# Reviewing an antibody Fv against a proteic killer suppression protein

The surface covered by this Fv combined a helical stretch, bearing both hydrophobic and basic side chains, with neighbouring strand and loop residues, most of them polar or acidic. It belonged to the proteic killer suppression protein of Methylobacterium. All structures and binding outcomes here came from computation, not from measurement.

Target sequence: MAIQSFADDATEAVFRGRHPRGIPFAILKVARRKLRQIHAAASLNDLKVPPGNRLHPLTHDRAGQHAIWINDQFRICLRWTETGPAEVEIVDYH

Starting Fv: VH: QVQLQESGPGLVKPSQTLSLTCSFSGFPLNNDEIGIGWIRQPSGKGLEWLAYIDGDDDKYYNPSLKSRLTISKDTSKNQVSLKITSVTAADTAVYFCARGVIPYFDYWGQGTLVTVSS VL: DIQMTQSTSSLSASVGDRVTITCRASQRIYKFLAWYQQKPGKAVKLLIYYASTLQSGVPSRFSGSGSGTDYTLTISSLQQEDFATYFCQQYATLPGTFGQGTKLEIK

Structure prediction before any mutation:
């Protein structure tokens, strides 16, 4: 289901093939590939594959969101709605 | 089994175009997870990243040199080429090609010296 | 461009010593840092990527650490074959800039 919204301009820029400030080049191709996977997914459960996504629910400040891994420092967070993924964001977990 | 070998002219006159070829074997250059990069080292100095091309033909250049650099590949010959236009003495260096796994380099060639001199 | 500084250009040590080589980035690089070994007449060898991940086939006496802007390569017990020049490289941004190198010489 198509991505409904992005939480910031940087994440949308990566999805559109640009190199925004604040997103390391080293993750750019992987992040864009995973954003395309989110865009094409028919359901949240589709994001369990490949297993390296490590799809998991978030808590506290991000309750109601899910994350997939880029690596141990960067994630893509999203809220899965009835119309598709929303508030999609590349997040630095430091 | 992974091997890379640079070849180049050895000597180039100022203002001419420097052409370098990287011949590689032991891996395919056919997707965006693997690429070939070029790095140079002037005598007694540090390494300078120049350009990178992946198997999907995405190309990346050092911004300070971009107007003078052209990278290309010929996958039928397992070769990657770099051209540097309008060379000067500052382009005198050992030139390396290396295999990249975005964007660090896990296998390097031995390097080829290029001297720019009249 | 992100500047990479290796404050020590040359370092003398003996076989069996513990050696630490440092590298500083001009801004945060998120552990996107590699360490390389260069010897005359030989191909450059990748030792470590992602600041601390050991490349396959590299001896376990090599280790890397660091975060933010400050990174180190450690050789826990120096061997004769470890006398070489060591470079760091950041790959968080393009161009993937290198430190100027640290030459490790026999004492």
């Amino acid at each position: 289901m198509a991505i409904q919204s992005f939480a910031d301009d940087a994440t949308e820029a990566v999805f559109r093939g640009r190199h925004p400030r604040g997103i390391p080049f080293a993750i750019l191709k992987v992040a864009r590939r995973k954003l395309r996977q989110i865009h094409a997914a028919a359901s949240l459960n589709d994001l369990k594959v490949p297993p390296g996504n490590r799809l998991h629910p978030l808590t506290h400040d991000r309750a109601g969101q899910h994350a997939i891994w880029i690596n141990d420092q960067f994630r893509i967070c999203l809220r899965w709605t009835e119309t598709g993924p929303a508030e999609v964001e590349i997040v630095d977990y430091h | 089994q992974v091997q890379l070998q640079e070849s180049g002219p050895g000597l180039v006159k100022p203002s001419q175009t420097l052409s370098l070829t990287c011949s590689f074997s032991g891996f395919p250059l056919n997707n965006d997870e693997i690429g070939i990069g070029w790095i140079r080292q002037p005598s007694g100095k540090g390494l300078e990243w120049l350009a990178y091309i992946d198997g999907d033909d995405d190309k990346y250049y050092n911004p300070s040199l971009k107007s003078r650099l052209t990278i290309s590949k010929d996958t039928s010959k397992n070769q990657v080429s770099l051209k540097i236009t309008s060379v000067t003495a500052a382009d005198t260096a050992v030139y390396f090609c290396a295999r990249g796994v975005i964007p660090y380099f896990d296998y390097w060639g031995q390097g080829t010296l290029v001297t720019v001199s009249s | 461009d992100i500047q990479m500084t290796q404050s020590t250009s040359s370092l003398s040590a003996s076989v069996g010593d513990r050696v630490t080589i440092t590298c500083r980035a001009s801004q945060r690089i998120y552990k996107f840092l590699a360490w390389y070994q260069q010897k005359p007449g030989k191909a450059v060898k990748l030792l470590i990527y992602y600041a601390s991940t050991l490349q396959s086939g590299v001896p376990s006496r090599f280790s890397g650490s660091g975060s933010g802007t400050d990174y180190t390569l450690t050789i826990s017990s120096l061997q004769q074959e470890d006398f070489a020049t060591y470079f760091c490289q950041q790959y968080a941004t393009l161009p993937g800039t290198f430190g100027q190198g640290t030459k490790l010489e026999i004492k």

Numbering runs sequentially along each chain. Binder residues are labelled VH or VL, and unlabelled residues belong to the target.

In the starting model, VH Y60, VH P103 and VL L94 surrounded F25, while VH D54 and VH D58 formed salt bridges with K29. Each step was compared with the baseline, the best design up to that point.

## Step 1: VL Y to W at position 50

With tryptophan replacing VL Y50, predicted affinity was lower. The CDR-L2 tyrosine had lightly touched N71, D72 and Q73, and the variant had no reliable pose. This polar patch may have suited a hydroxyl-bearing ring better than a bulkier indole.

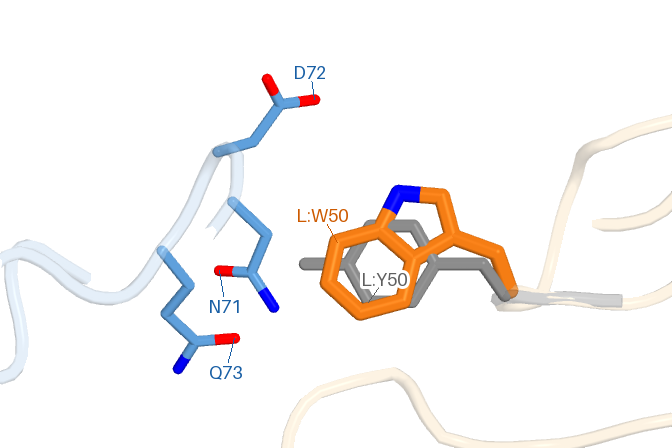
VL Y to W at position 50, with the old side chain gray, the new one orange, and target N71, D72 and Q73 blue. Throughout, dashed lines are the polar contacts of just the one model drawn; the description keeps to bonds found in a majority of the models.

## Step 2: VL Y to V at position 91

Valine in place of VL Y91 left predicted binding about the same and was not kept. A glancing contact with A26 became a hydrogen bond between backbones. Such a bond needs no particular side chain, and here it brought no clear net gain.

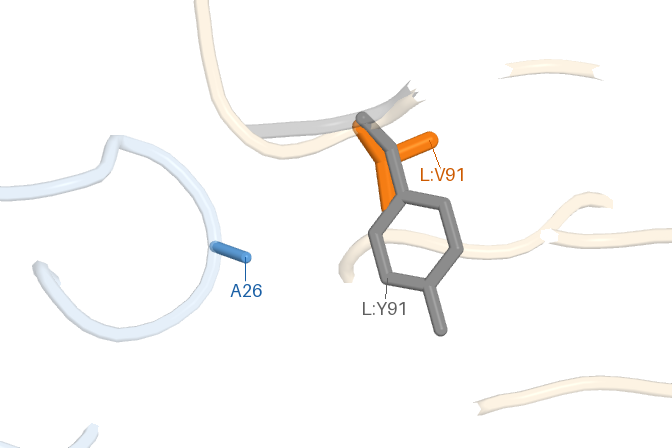
VL Y to V at position 91, beside target A26.

## Step 3: VH Y to A at position 60, VL Y to F at position 30

Alanine at VH 60 with phenylalanine at VL 30 made a poorer predicted binder. VH Y60 had rested against F25, and VL Y30 against P24, Q73 and F74. The variant could not be placed confidently, and either the lost ring or the lost hydroxyl could have been responsible.

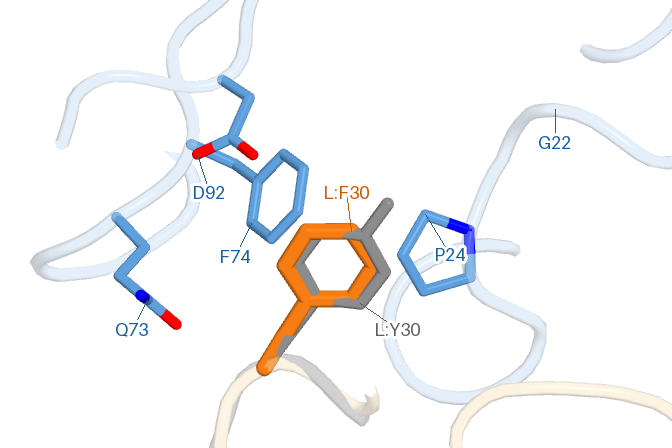
VL Y to F at position 30, near target P24, Q73 and F74.

## Step 4: VH D to P at position 32, VL A to N at position 92

Pairing proline at VH 32 with asparagine at VL 92 was predicted to weaken binding. VH D32 had lain against K29, while VL A92 had shared a backbone hydrogen bond with F25. No dependable pose emerged, and this step alone could not separate the mutations.

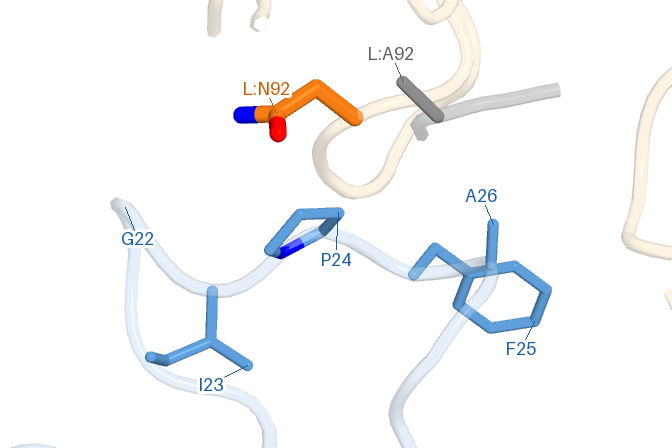
VL A to N at position 92, near target P24, F25 and A26.

## Step 5: VL F to L at position 32

The modelled interface deteriorated when leucine replaced VL F32. The CDR-L1 ring had covered A26 and I27. Leucine's placement was uncertain, but the result suggested that hydrophobicity alone could not substitute for a flat aromatic face.

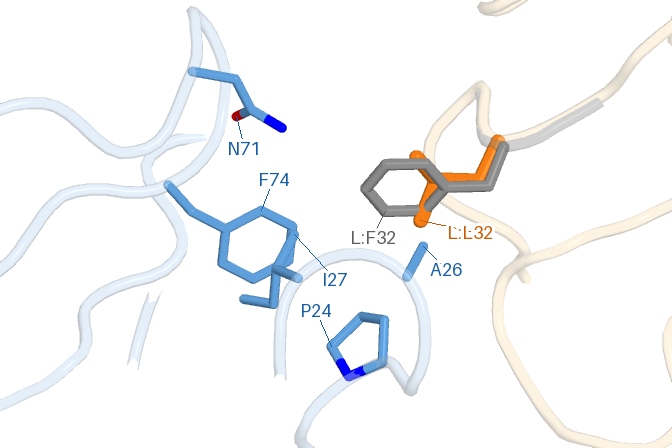
VL F to L at position 32, overlaid on the baseline pose near target A26 and I27.

## Step 6: VH I to E at position 102, VL Y to K at position 30

Glutamate at VH 102 and lysine at VL 30 together had a negative predicted effect. VH I102 had grazed A26, and VL Y30 had packed against P24, Q73 and F74. Both mutations put charge near largely nonpolar surface, a possible cost, although the new contacts remained unresolved.

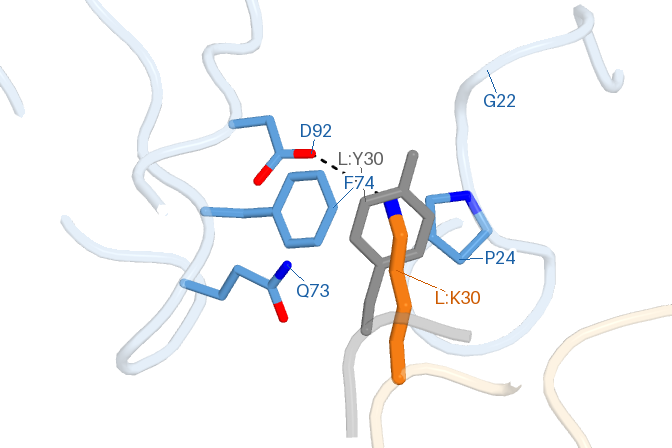
VL Y to K at position 30, with target P24, Q73, F74 and D92.

## Step 7: VL L to F at position 94

Exchanging VL L94 for phenylalanine lowered predicted affinity. The CDR-L3 leucine had sat against F25, and the variant lacked a trustworthy pose. A larger, rigid ring may have crowded the side chains already gathered there.

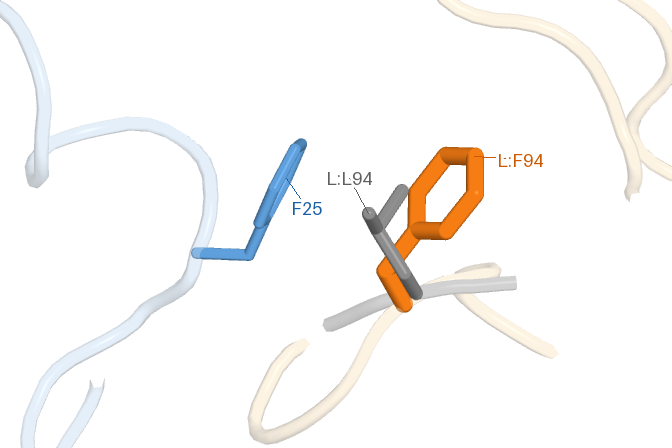
VL L to F at position 94, beside target F25.

## Step 8: VL Y to R at position 30

Arginine at VL 30 gave a poorer predicted binder. No convincing arrangement replaced the tyrosine's packing against P24, Q73 and F74. As a single mutation, this was more direct evidence that the site preferred a ring to a flexible cation, despite the nearby acidic D92.

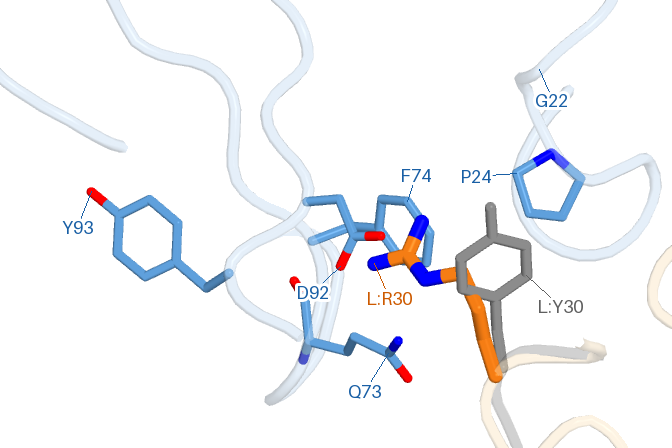
VL Y to R at position 30, overlaid on the baseline pose near target P24, F74 and D92.

## Step 9: VL F to W at position 32

Enlarging VL F32 to tryptophan was predicted to weaken binding. Phenylalanine had fitted against A26 and I27, whereas the variant's position was uncertain. Since leucine had also fared worse, the site appeared selective for size and shape.

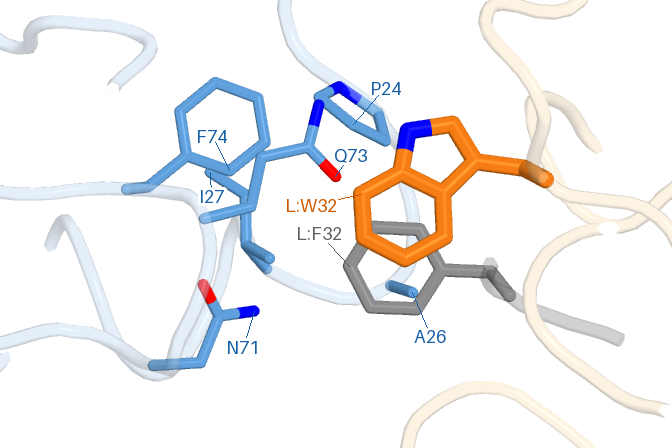
VL F to W at position 32, among target P24, A26, I27 and F74.

## Step 10: VL Y to K at position 50

For lysine at VL 50, the predicted effect was negative. The tyrosine had only skimmed N71, D72 and Q73. Lysine could in principle have paired with D72, but no reliable pose supported this, and complementary charge alone seemed insufficient.

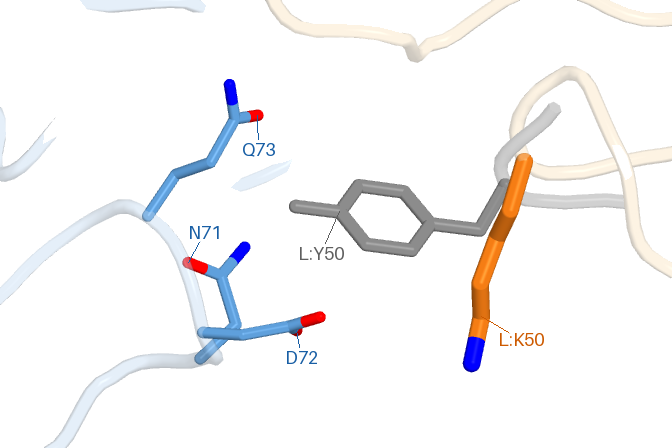
VL Y to K at position 50, facing target N71, D72 and Q73.

## Step 11: VL K to N at position 31, VL T to I at position 93

With asparagine at VL 31 and isoleucine at VL 93, the modelled interface deteriorated. VL K31 had made marginal contact with Q73, as had VL T93 with F25. These light contacts did not explain the loss, and the variant's binding geometry was unclear.

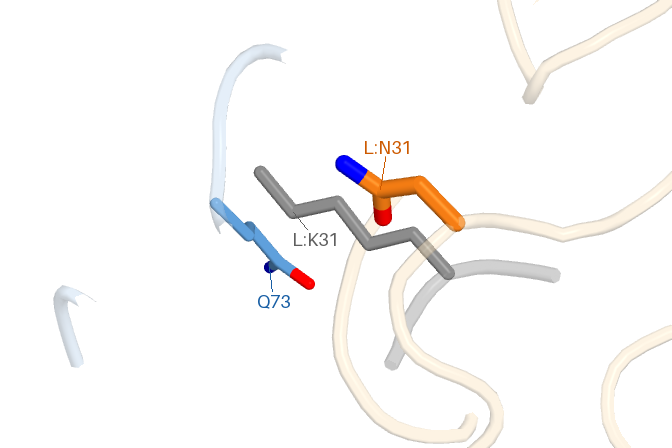
VL K to N at position 31, beside target Q73.

## Step 12: VH D to P at position 32

Proline alone at VH 32 made predicted affinity much higher, and this variant became the baseline. The aspartate had packed against K29; proline only brushed it, while neighbouring VH E33 took up the packing. Proline restricts the backbone, so it may have held CDR-H1 in a more suitable shape. The result also implicated the asparagine at VL 92 in the loss at step 4.

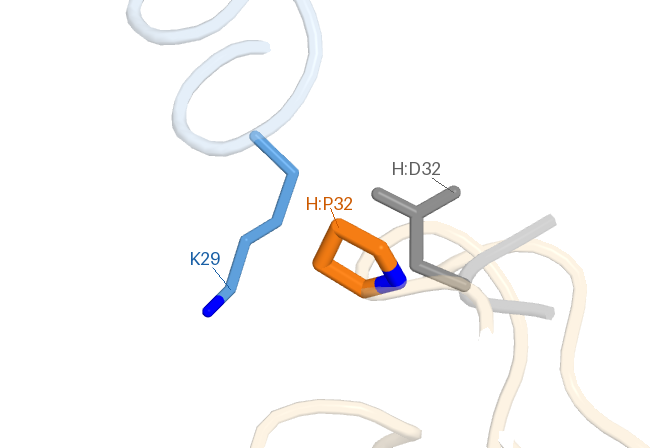
VH D to P at position 32, beside target K29.

## Step 13: VL F to Y at position 32

Tyrosine in place of VL F32 produced a far poorer predicted binder. In the new baseline, phenylalanine had nestled among P24, A26, I27 and F74. The variant could not be positioned reliably, perhaps because that nonpolar pocket offered a hydroxyl neither room nor a partner.

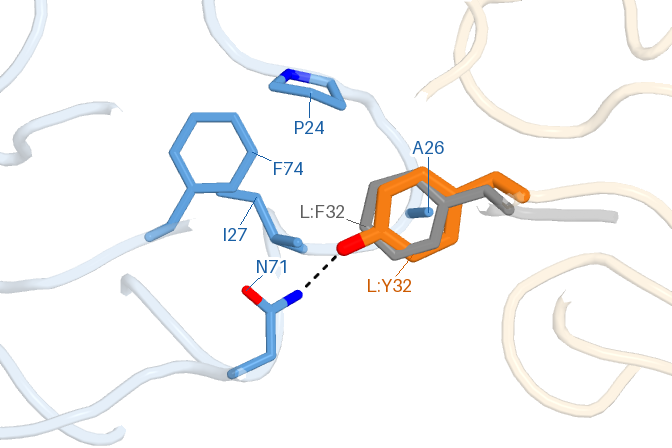
VL F to Y at position 32, among target P24, A26, I27 and F74.

## Step 14: VH I to N at position 102, VL L to A at position 94

Asparagine at VH 102 with alanine at VL 94 was predicted to strengthen binding, and both were carried forward. VH I102 had by now packed against K29, whereas asparagine lightly touched A26, K29 and V30. The smaller VL A94 still reached F25.

Elsewhere, VH P32 settled against K29, VH Y52 met F25, and VH D56 gained a salt bridge with K29. The bridge from VL R28 to D92 was lost, as was the packing of VL Y30 against P24. Reduced hydrophobic bulk may have let VH sit closer, but neither mutation was tested alone.

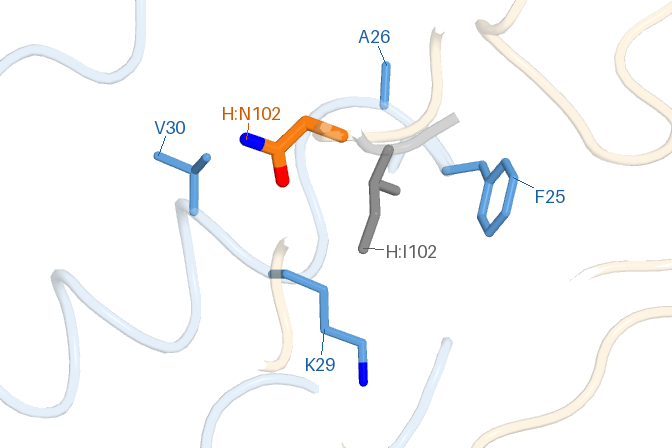
VH I to N at position 102, near target F25, A26, K29 and V30.

## Step 15: VH P to D at position 32

Returning VH P32 to aspartate made predicted affinity much lower. Proline had been resting against K29, and without it no pose was dependable. Loop shape seemed to matter more here than another negative charge near the lysine.

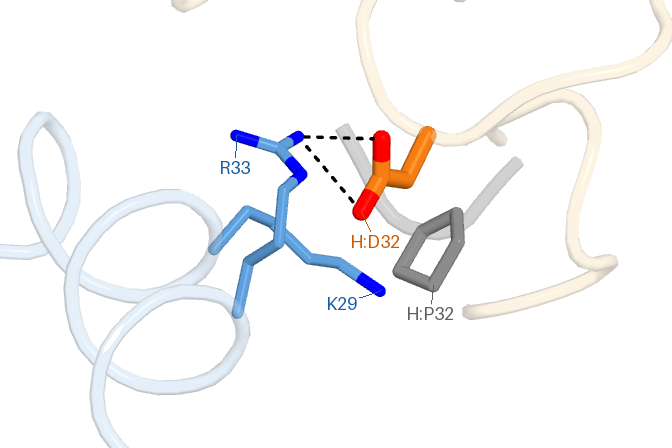
VH P to D at position 32, near target K29 and R33.

## Step 16: VH P to G at position 103

The modelled interface improved with glycine replacing VH P103, and the mutation joined the baseline. Proline had pressed against F25 and A26, while glycine only grazed F25. However, VH N102 now packed against A26, VL R28 regained its bridge to D92, and VL Y30 returned to P24. A more flexible CDR-H3 may have allowed both chains to seat well together.

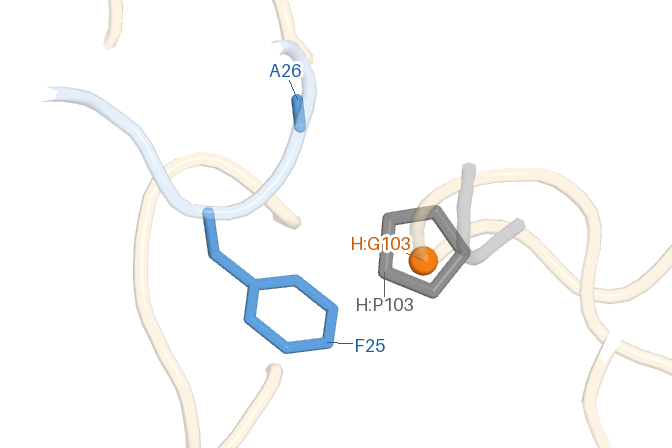
VH P to G at position 103, beside target F25 and A26.

## Step 17: VH P to D at position 32, VH N to T at position 102

Aspartate at VH 32 with threonine at VH 102 had a strongly negative predicted effect, so the baseline stood. Aspartate still lay against K29, but VH E33 lost its packing there. Threonine merely skimmed F25 and A26, where asparagine had packed against A26. Step 15 suggested that removing proline could account for much of the loss; threonine's share was unknown.

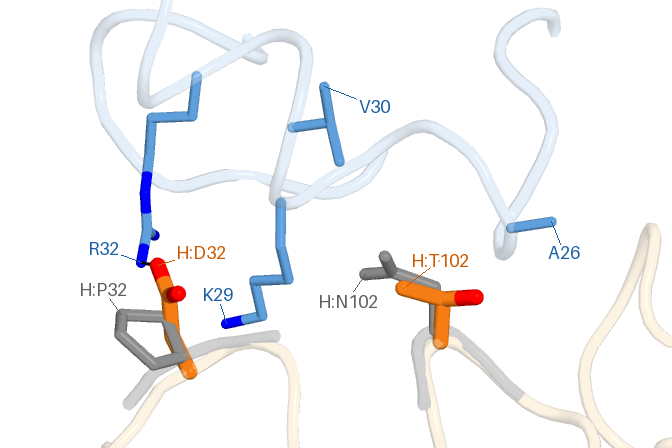
VH P to D at position 32 and VH N to T at position 102, with target A26, K29, V30 and R32.

## The final design and what this target wanted

The best design came from step 16 and was a far better predicted binder than the start. It carried four mutations, giving VH P32, VH N102, VH G103 and VL A94.

Final Fv: VH: QVQLQESGPGLVKPSQTLSLTCSFSGFPLNNPEIGIGWIRQPSGKGLEWLAYIDGDDDKYYNPSLKSRLTISKDTSKNQVSLKITSVTAADTAVYFCARGVNGYFDYWGQGTLVTVSS VL: DIQMTQSTSSLSASVGDRVTITCRASQRIYKFLAWYQQKPGKAVKLLIYYASTLQSGVPSRFSGSGSGTDYTLTISSLQQEDFATYFCQQYATAPGTFGQGTKLEIK

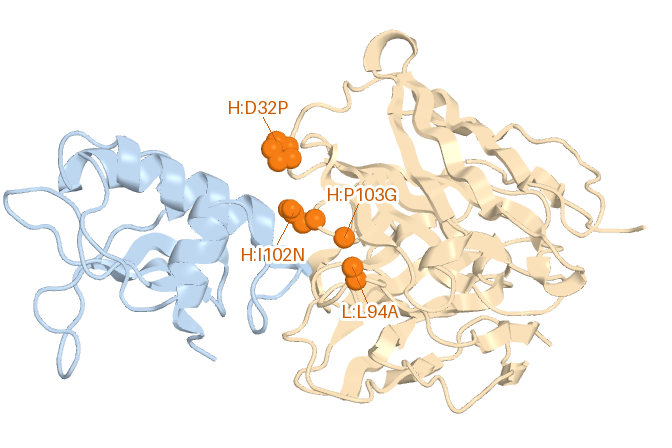
The final complex, with the target pale blue, the binder pale orange and the mutated side chains as orange spheres.

The predictions favored close, uncrowded packing around F25 and A26. VH Y52, VH Y60 and the small VL A94 flanked F25, while VL A92 and VL Y91 made backbone hydrogen bonds to F25 and A26, respectively. VH N102 rested against A26, with glycine preferred to proline at VH 103.

On the basic part of the helix, the model paired VH D54, VH D56 and VH D58 with K29, VH D56 also with R32, and VH E33 with R33. Yet at VH 32, the predictions strongly favored proline over another acid.

In VL, they favored phenylalanine at position 32 for the nonpolar pocket, tyrosine at 30 against P24 and F74, and tyrosine at 50, which hydrogen bonded to D72 and Q73. Salt bridges from VL R28 to D92 and VL K31 to D72 completed that side. The predictions argued against leucine, tryptophan or tyrosine at VL 32, arginine at VL 30, lysine or tryptophan at VL 50, phenylalanine at VL 94 and, by inference, asparagine at VL 92.